# A minibinder at the surface of a PqqD family protein

The target is a PqqD family protein from Chloroflexota.

Target sequence: MNNYPIIHPGLTWRLLDGEAVIVSPVTGEIRVLNQVGAEIWQMVANDFTFAQIVSAITKQYGLSAKEAESDLSNFLVDLEDRGLISWQK

Starting minibinder: MSKIKRYVEVFEGGRRYRIIFELDDDGEFRVYIRPLDEDEEDSEEDAIDFLAELRERMGARSLRDLILMLARAAFGTEEEFEAFVRAQ

This is the structural model for those sequences.
Amino acid sequence: MNNYPIIHPGLTWRLLDGEAVIVSPVTGEIRVLNQVGAEIWQMVANDFTFAQIVSAITKQYGLSAKEAESDLSNFLVDLEDRGLISWQK
Amino acid sequence: MSKIKRYVEVFEGGRRYRIIFELDDDGEFRVYIRPLDEDEEDSEEDAIDFLAELRERMGARSLRDLILMLARAAFGTEEEFEAFVRAQ
Repeated sequence: MNNYPIIHPGLTWRLLDGEAVIVSPVTGEIRVLNQVGAEIWQMVANDFTFAQIVSAITKQYGLSAKEAESDLSNFLVDLEDRGLISWQK
Repeated sequence: MSKIKRYVEVFEGGRRYRIIFELDDDGEFRVYIRPLDEDEEDSEEDAIDFLAELRERMGARSLRDLILMLARAAFGTEEEFEAFVRAQ
């Protein structure tokens, strides 16, 4: 099993002015991701693995791999808890 | 903890939506959008279009700023509004 996040099918989302807006079809919940979150969301949408996203964040923001890994993990757990992503089985 | 639910009703481009601000049982604020016209077949894409148009009409710098402007209108006390802001 490849370990990578996937956007839940059926979500509607769009990039608007560097932010990502996400609307749940079941509940109508709105989530707006800031610029950093929107960049990560796009990588998830392009089937990046967890490790690939860590690498991109490390390069772009000058973080250590451990910092990037921790921050990314916390962010993705929050998205998963809100039903916005799941993990590839 | 008491559940908080507030809303505003907004009109733009011939469409009417309710924007709902809710503190759920686990202490998280959530924002929802609902069409008010029951006989319209609004999609989530239509909801996003509406928000983008409303942002431009209200002069908000971003969708996050729009959400905060709407929340300000929806909450009846500064305490509730500031709790929402802290959760964002």

All structures and binding changes described here are computed predictions, not measurements.

## Strand 3 and the nearby loop

The first mutation is R30Q, in the binder's third strand. R30 packs against the target's E29 and forms a salt bridge with it, but also lies near the like-charged R82. With R30Q, the binder is predicted to bind less tightly. Q30 hardly reaches either residue, which suggests that the salt bridge is worth more than the repulsion costs. The starting design stays.

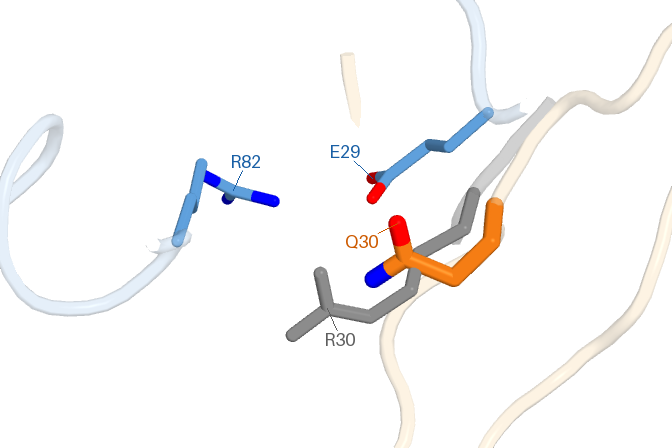
R30Q beside the target's E29 and R82, with the old side chain in gray, the new one in orange and target residues in blue. In every panel, a dashed line is a polar contact in that particular model; some don't hold up in repeat predictions, and the text doesn't count them.

D42F changes a binder loop residue that has no lasting contact with the target. In the modelled complex, this mutant binds more favorably than the starting design. F42 lies against the target's V23 and G28, probably covering nonpolar surface that an aspartate cannot use. Elsewhere, the binder's R64 gains a backbone hydrogen bond to the target's E19, while its R34 loses a bond to the target's T27. D42F is carried forward in the best design so far.

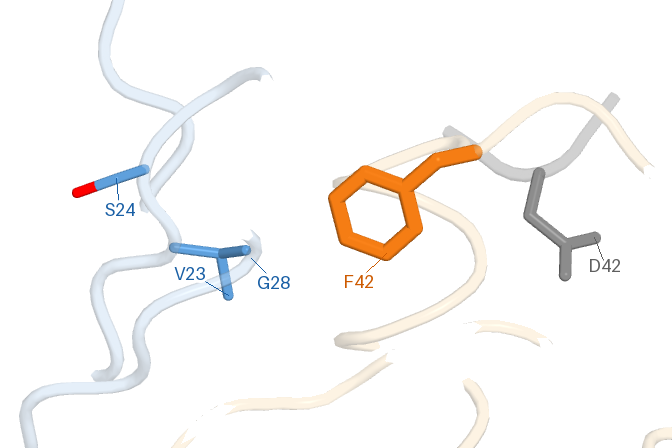
D42F with the target's V23, S24 and G28.

Next come I33S and A52I. The binder's I33, in strand 3, pairs its backbone with the target's G28 and packs against the target's I30, while A52, in helix 1, grazes the target's L16. For binding, the pair is predicted to be strongly detrimental. S33 keeps both contacts and I52 now rests on L16. Serine may bury too little of I30, although the two mutations cannot be separated.

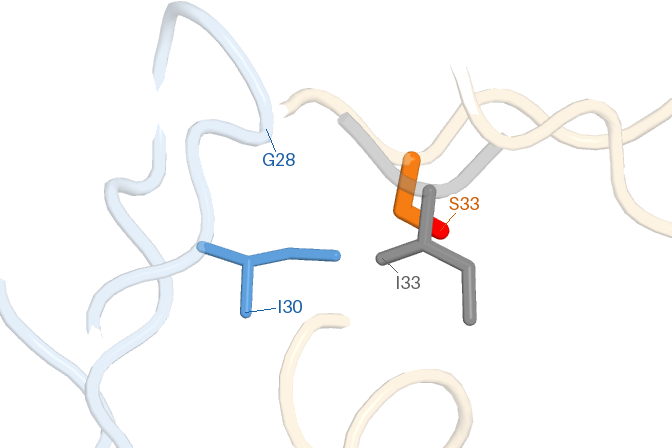
I33S with the target's G28 and I30.

I33K replaces the same isoleucine, together with R34Y at a neighbor that only brushes the target's V26 and T27. The prediction is a large loss in affinity. No reliable complex emerges, so the new contacts are unknown. A charge beside the target's nonpolar I30 is one plausible cause.

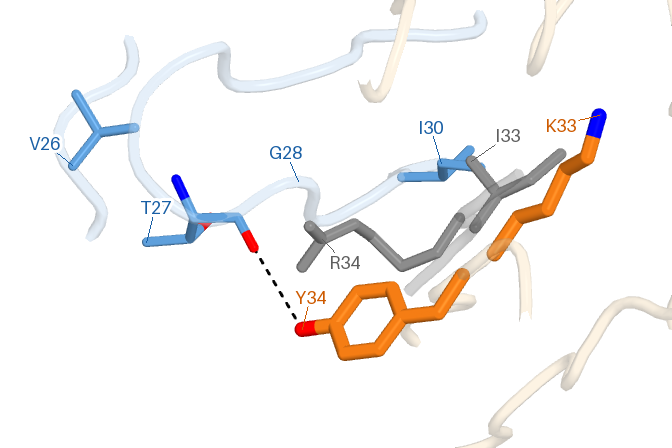
I33K and R34Y with the target's V26, T27, G28 and I30.

## The helices and the strand beside them

I33L is combined with L63W. The binder's L63, in helix 2, sits against the target's L16, V21 and V32 and makes a backbone hydrogen bond to E19. This mutant is expected to bind far less avidly than the best design so far. Its placement is uncertain. Tryptophan may be too bulky for the leucine's site, though the altered branching at position 33 could also matter.

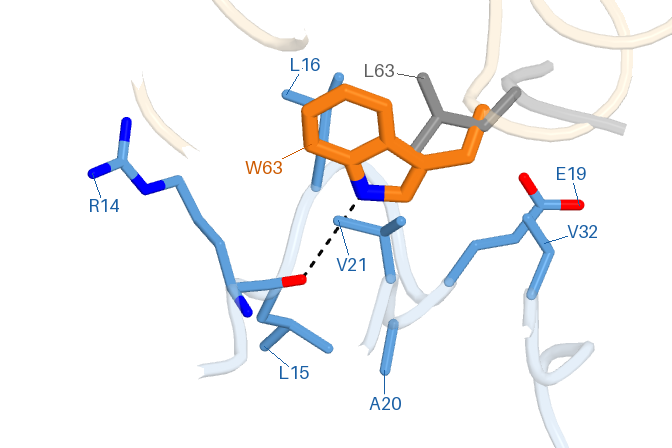
L63W among target residues including L16, E19, V21 and V32.

D49E and A52I both lie in helix 1, where D49 forms a salt bridge with the target's R14 and A52 is just within reach of L16. With these mutations, the binder is predicted to bind less tightly. E49 keeps the bridge and I52 makes only glancing contact with R14 and L16, but the binder's E45 loses its own bridge to R14. The larger side chains may disturb the arrangement of acids around that arginine.

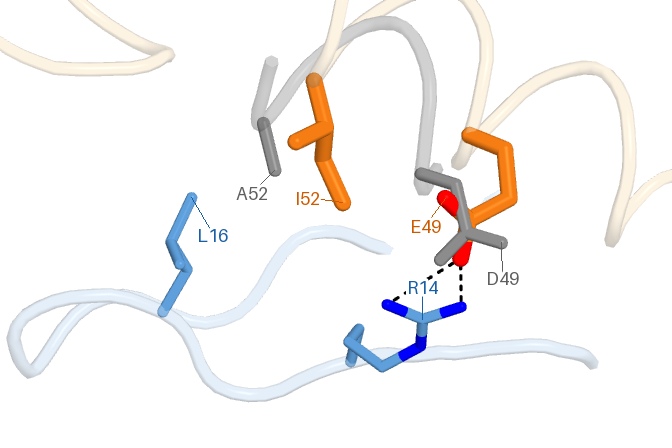
D49E and A52I with the target's R14 and L16.

The next mutant carries E44R and S62D. The binder's E44, in helix 1, packs against the target's T12, V23 and P25, and the loop residue S62 lightly touches the target's E19. In the modelled complex, it binds much less favorably than the best design so far. R44 keeps the packing and adds hydrogen bonds to T12 and the backbone of G10. However, D62 presses a negative charge against E19, and the binder's F42 loses contact with V23. Either effect could outweigh the new bonds.

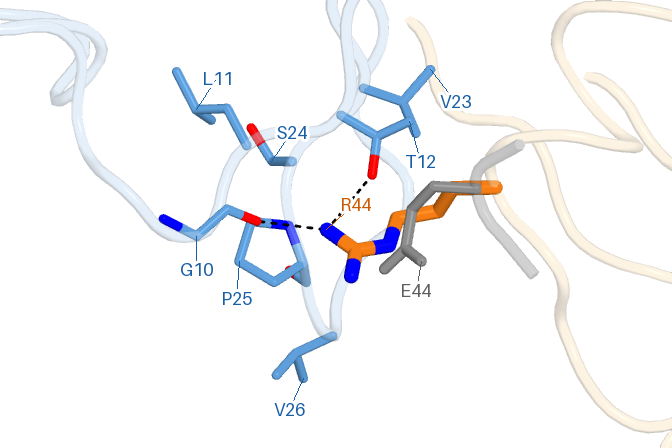
E44R with target residues including G10, T12, V23 and P25.

I33M and A52D return to the binder residues that face the target's G28 and I30 and the edge of L16, respectively. For binding, the pair is predicted to be about neutral. M33 preserves the backbone pairing and the packing on I30, perhaps because a flexible nonpolar chain can adapt to the isoleucine's space. D52 contacts L16, while the binder's R55 loses its salt bridge to the target's D17. The mutations are not kept.

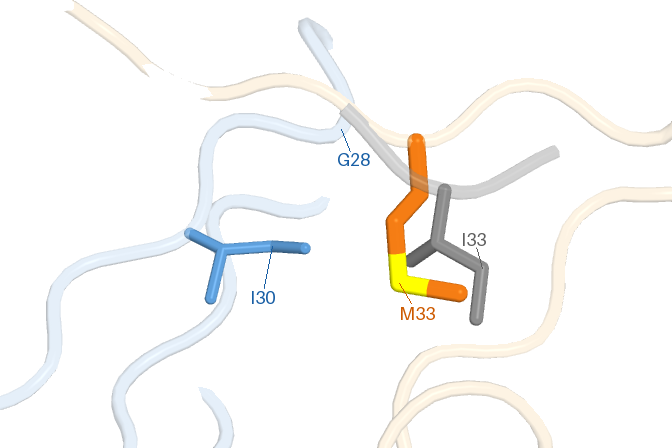
I33M with the target's G28 and I30.

R30S and D49E alter the binder's salt bridge partners for the target's E29 and R14. The likely result is a large drop in computed affinity. S30 offers E29 only a hydrogen bond, and E49 scarcely reaches R14. Losing both charge pairs probably explains the drop, in line with the earlier R30Q result.

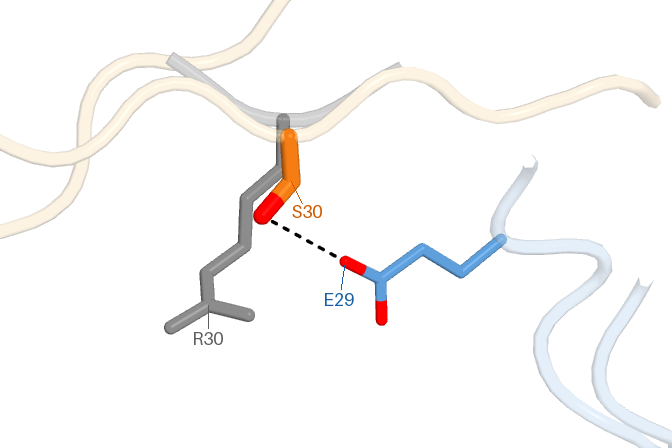
R30S with the target's E29.

## The nonpolar core and its rim

I33H changes only the binder residue that pairs with the target's G28 and packs on I30. This mutant is expected to bind far less avidly than the best design so far. It finds no dependable position on the target. Here position 33 alone is responsible, and a rigid, polar ring seems a poor fit where isoleucine and methionine are accepted.

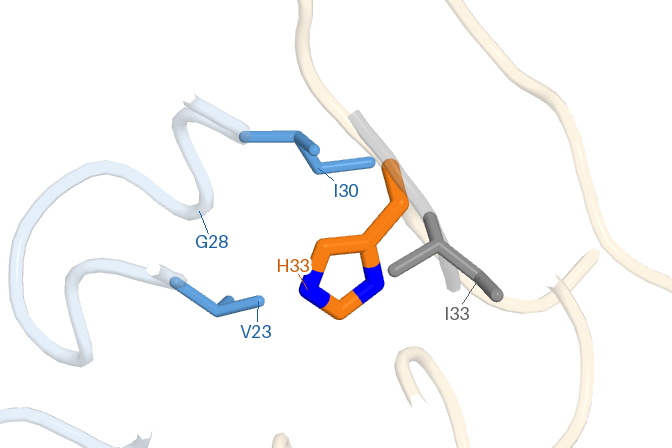
I33H with the target's V23, G28 and I30.

I48W replaces the helix 1 residue that nestles among the target's T12, W13, R14, V21 and V23. With I48W, the binder is predicted to bind much less tightly. The complex is no longer confidently placed. The site is probably too snug for an indole ring, which would hold the helix away from the target.

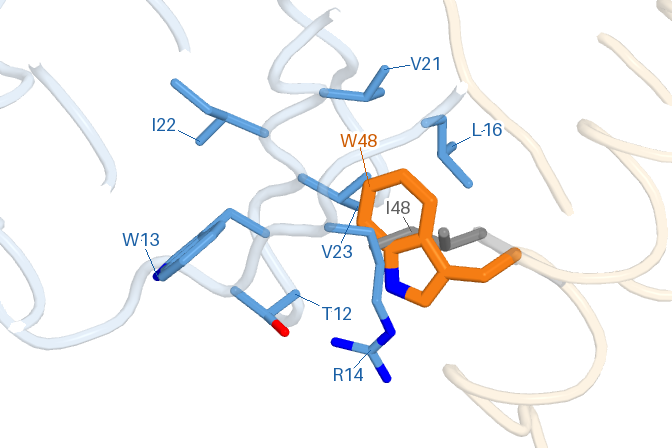
I48W among target residues including T12, W13, R14, V21 and V23.

Y32F comes with R64K. The binder's Y32, in strand 3, lies across the target's T27, G28 and E29, and R64, in helix 2, makes its backbone hydrogen bond to E19. In the modelled complex, this mutant binds more favorably than the best design so far. F32 retains the tyrosine's contacts, suggesting that the hydroxyl is dispensable. K64 keeps the backbone bond and also packs against the target's V32, which may help, although neither mutation is tested alone. Both are carried forward.

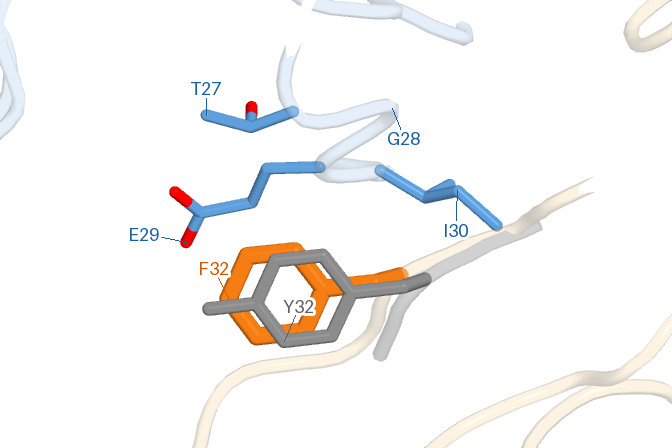
Y32F with the target's T27, G28, E29 and I30.

E44T and I48M change two helix 1 residues that share the target's T12 and V23, with I48 also touching W13, R14 and V21. For binding, the pair is predicted to be highly detrimental. T44 hydrogen-bonds to T12 and still packs on V23 and P25, but M48 loses W13 and V23, and the binder's R55 parts from the target's D17. Methionine may fill the site less well than the compact, branched isoleucine.

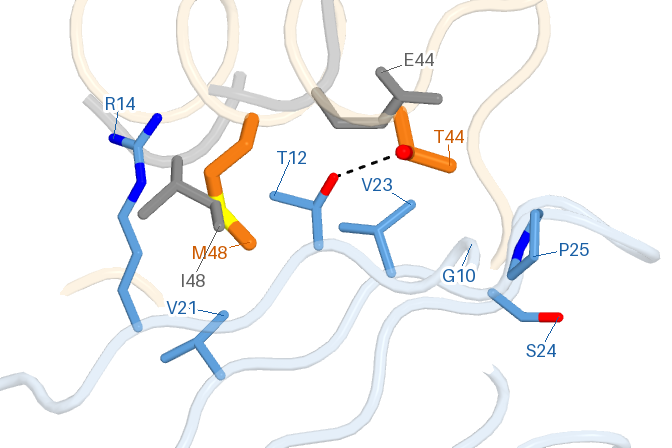
I48M and E44T with target residues including T12, R14, V21, V23 and P25.

E28K reverses the charge of a strand 3 residue that forms a salt bridge with the target's R82, and I48D changes the same central helix position. The prediction is a severe loss in affinity. No convincing complex forms. Both mutations are plausible causes, since lysine would repel R82 and aspartate would bury a charge against the target's valines.

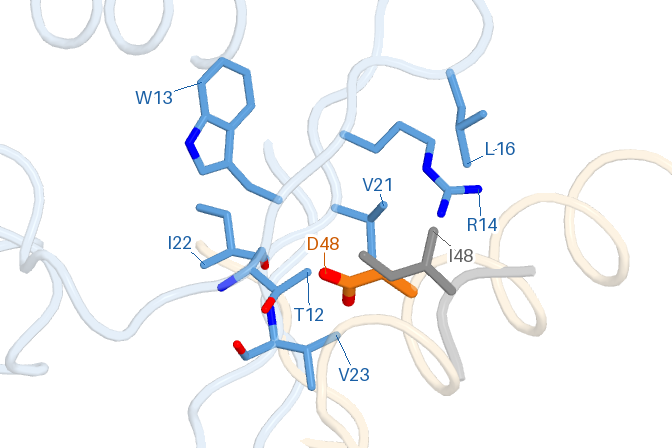
I48D, laid onto the earlier design's pose, with target residues including T12, W13, R14, V21 and V23.

## Around the target's L16 and P25

R55W and L63Q replace the helix 1 arginine that pairs with the target's D17 and the leucine that covers L16, V21 and V32. This mutant is expected to bind far less avidly than the best design so far. W55 rests on D17 without a salt bridge. Q63 keeps the leucine's contacts but brings a polar amide to a nonpolar patch, and the binder's I48 slips off V21. Since the R55 bridge was lost earlier at no net cost, the glutamine is the likelier culprit, though this is unproven.

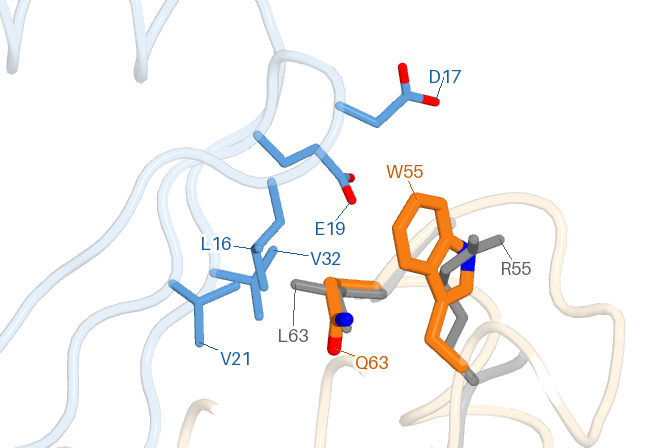
L63Q and R55W with the target's L16, D17, E19, V21 and V32.

D49Y and L63M change the binder's aspartate facing R14 and that same leucine. With these mutations, the binder is predicted to bind less tightly. Y49 reduces the salt bridge to a hydrogen bond, and M63 holds the target's V21 and V32 but loses L16. Weaker charge pairing and less complete packing may both contribute.

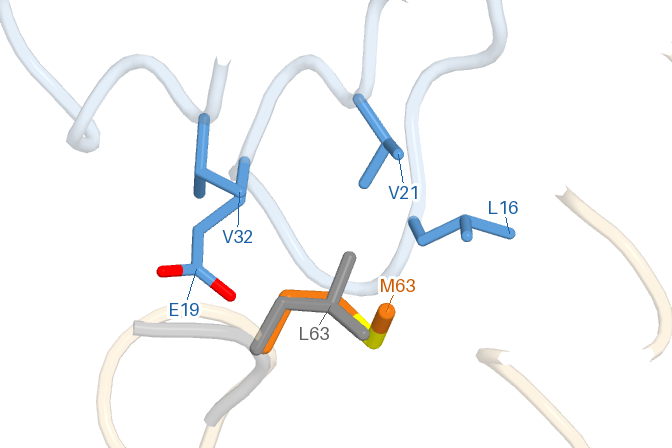
L63M with the target's L16, E19, V21 and V32.

F32L and A52M replace the binder's ring over the target's T27, G28 and E29 and its alanine near L16. In the modelled complex, this mutant binds much less favorably than the best design so far. L32 touches only T27, M52 pushes against the target's R14 and L16, and the binder's K64 loses its bond to E19. Uncovering G28 and E29 may be costly, as may crowding at position 52.

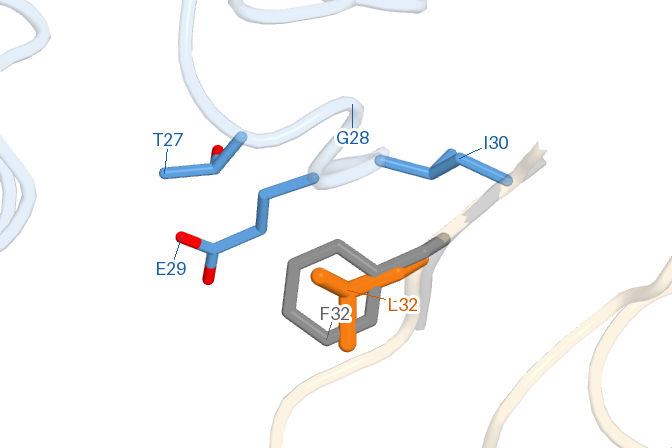
F32L with the target's T27, G28, E29 and I30.

F32M changes the same ring, this time with E44A at the binder's glutamate against T12, V23 and P25. For binding, the pair is predicted to be beneficial. M32 gives up T27 but keeps G28 and E29. A44 retains the glutamate's packing partners, and the binder's F42 now also reaches the target's P25. A small, uncharged residue may let the loop settle closer, though the gain cannot be assigned to either mutation. Both are kept.

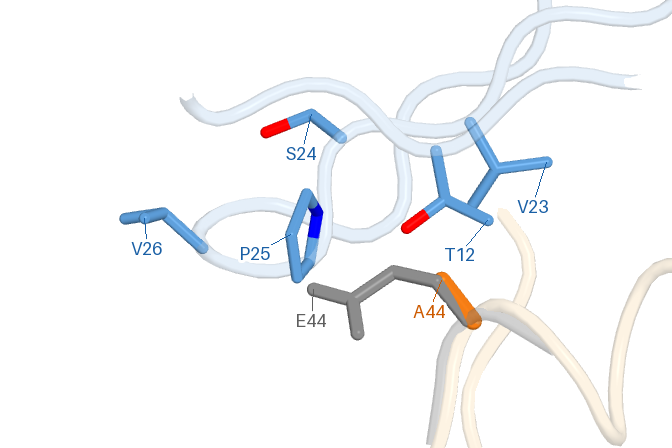
E44A with the target's T12, V23, S24, P25 and V26.

## What the target favors

The best design overall differs from the start by Y32M, D42F, E44A and R64K. It is predicted to bind far better, with a confidently modelled interface.

Final minibinder: MSKIKRYVEVFEGGRRYRIIFELDDDGEFRVMIRPLDEDEEFSAEDAIDFLAELRERMGARSLKDLILMLARAAFGTEEEFEAFVRAQ

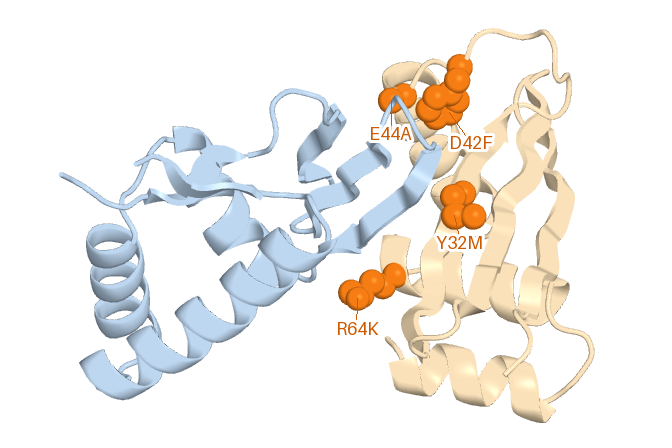
The final complex, with the target in pale blue, the binder in pale orange and the side chains that differ from the start as orange spheres.

The predictions favor a binder whose strand pairs, through V31 and I33, with the backbone of the target's I30 and G28, beside a closely fitted nonpolar core. That core favors isoleucine at binder position 48, leucine at 63, and isoleucine or possibly methionine at 33. Phenylalanine at 42 extends it over the target's V23 and P25 and is the only gain traced to a single mutation. Phenylalanine or methionine at 32, alanine at 44 and lysine at 64 appear in improved pairs.

Around the core, the favored designs keep complementary charges: the binder's R30 with the target's E29, E28 with R82, E45 and D49 with R14, and, less critically, R55 with D17. The predictions argue against histidine at 33 and tryptophan at 48. With less certainty, because the mutations come in pairs, they also disfavor other bulky or polar residues in the core, large nonpolar residues at 52, and an acid beside the target's E19.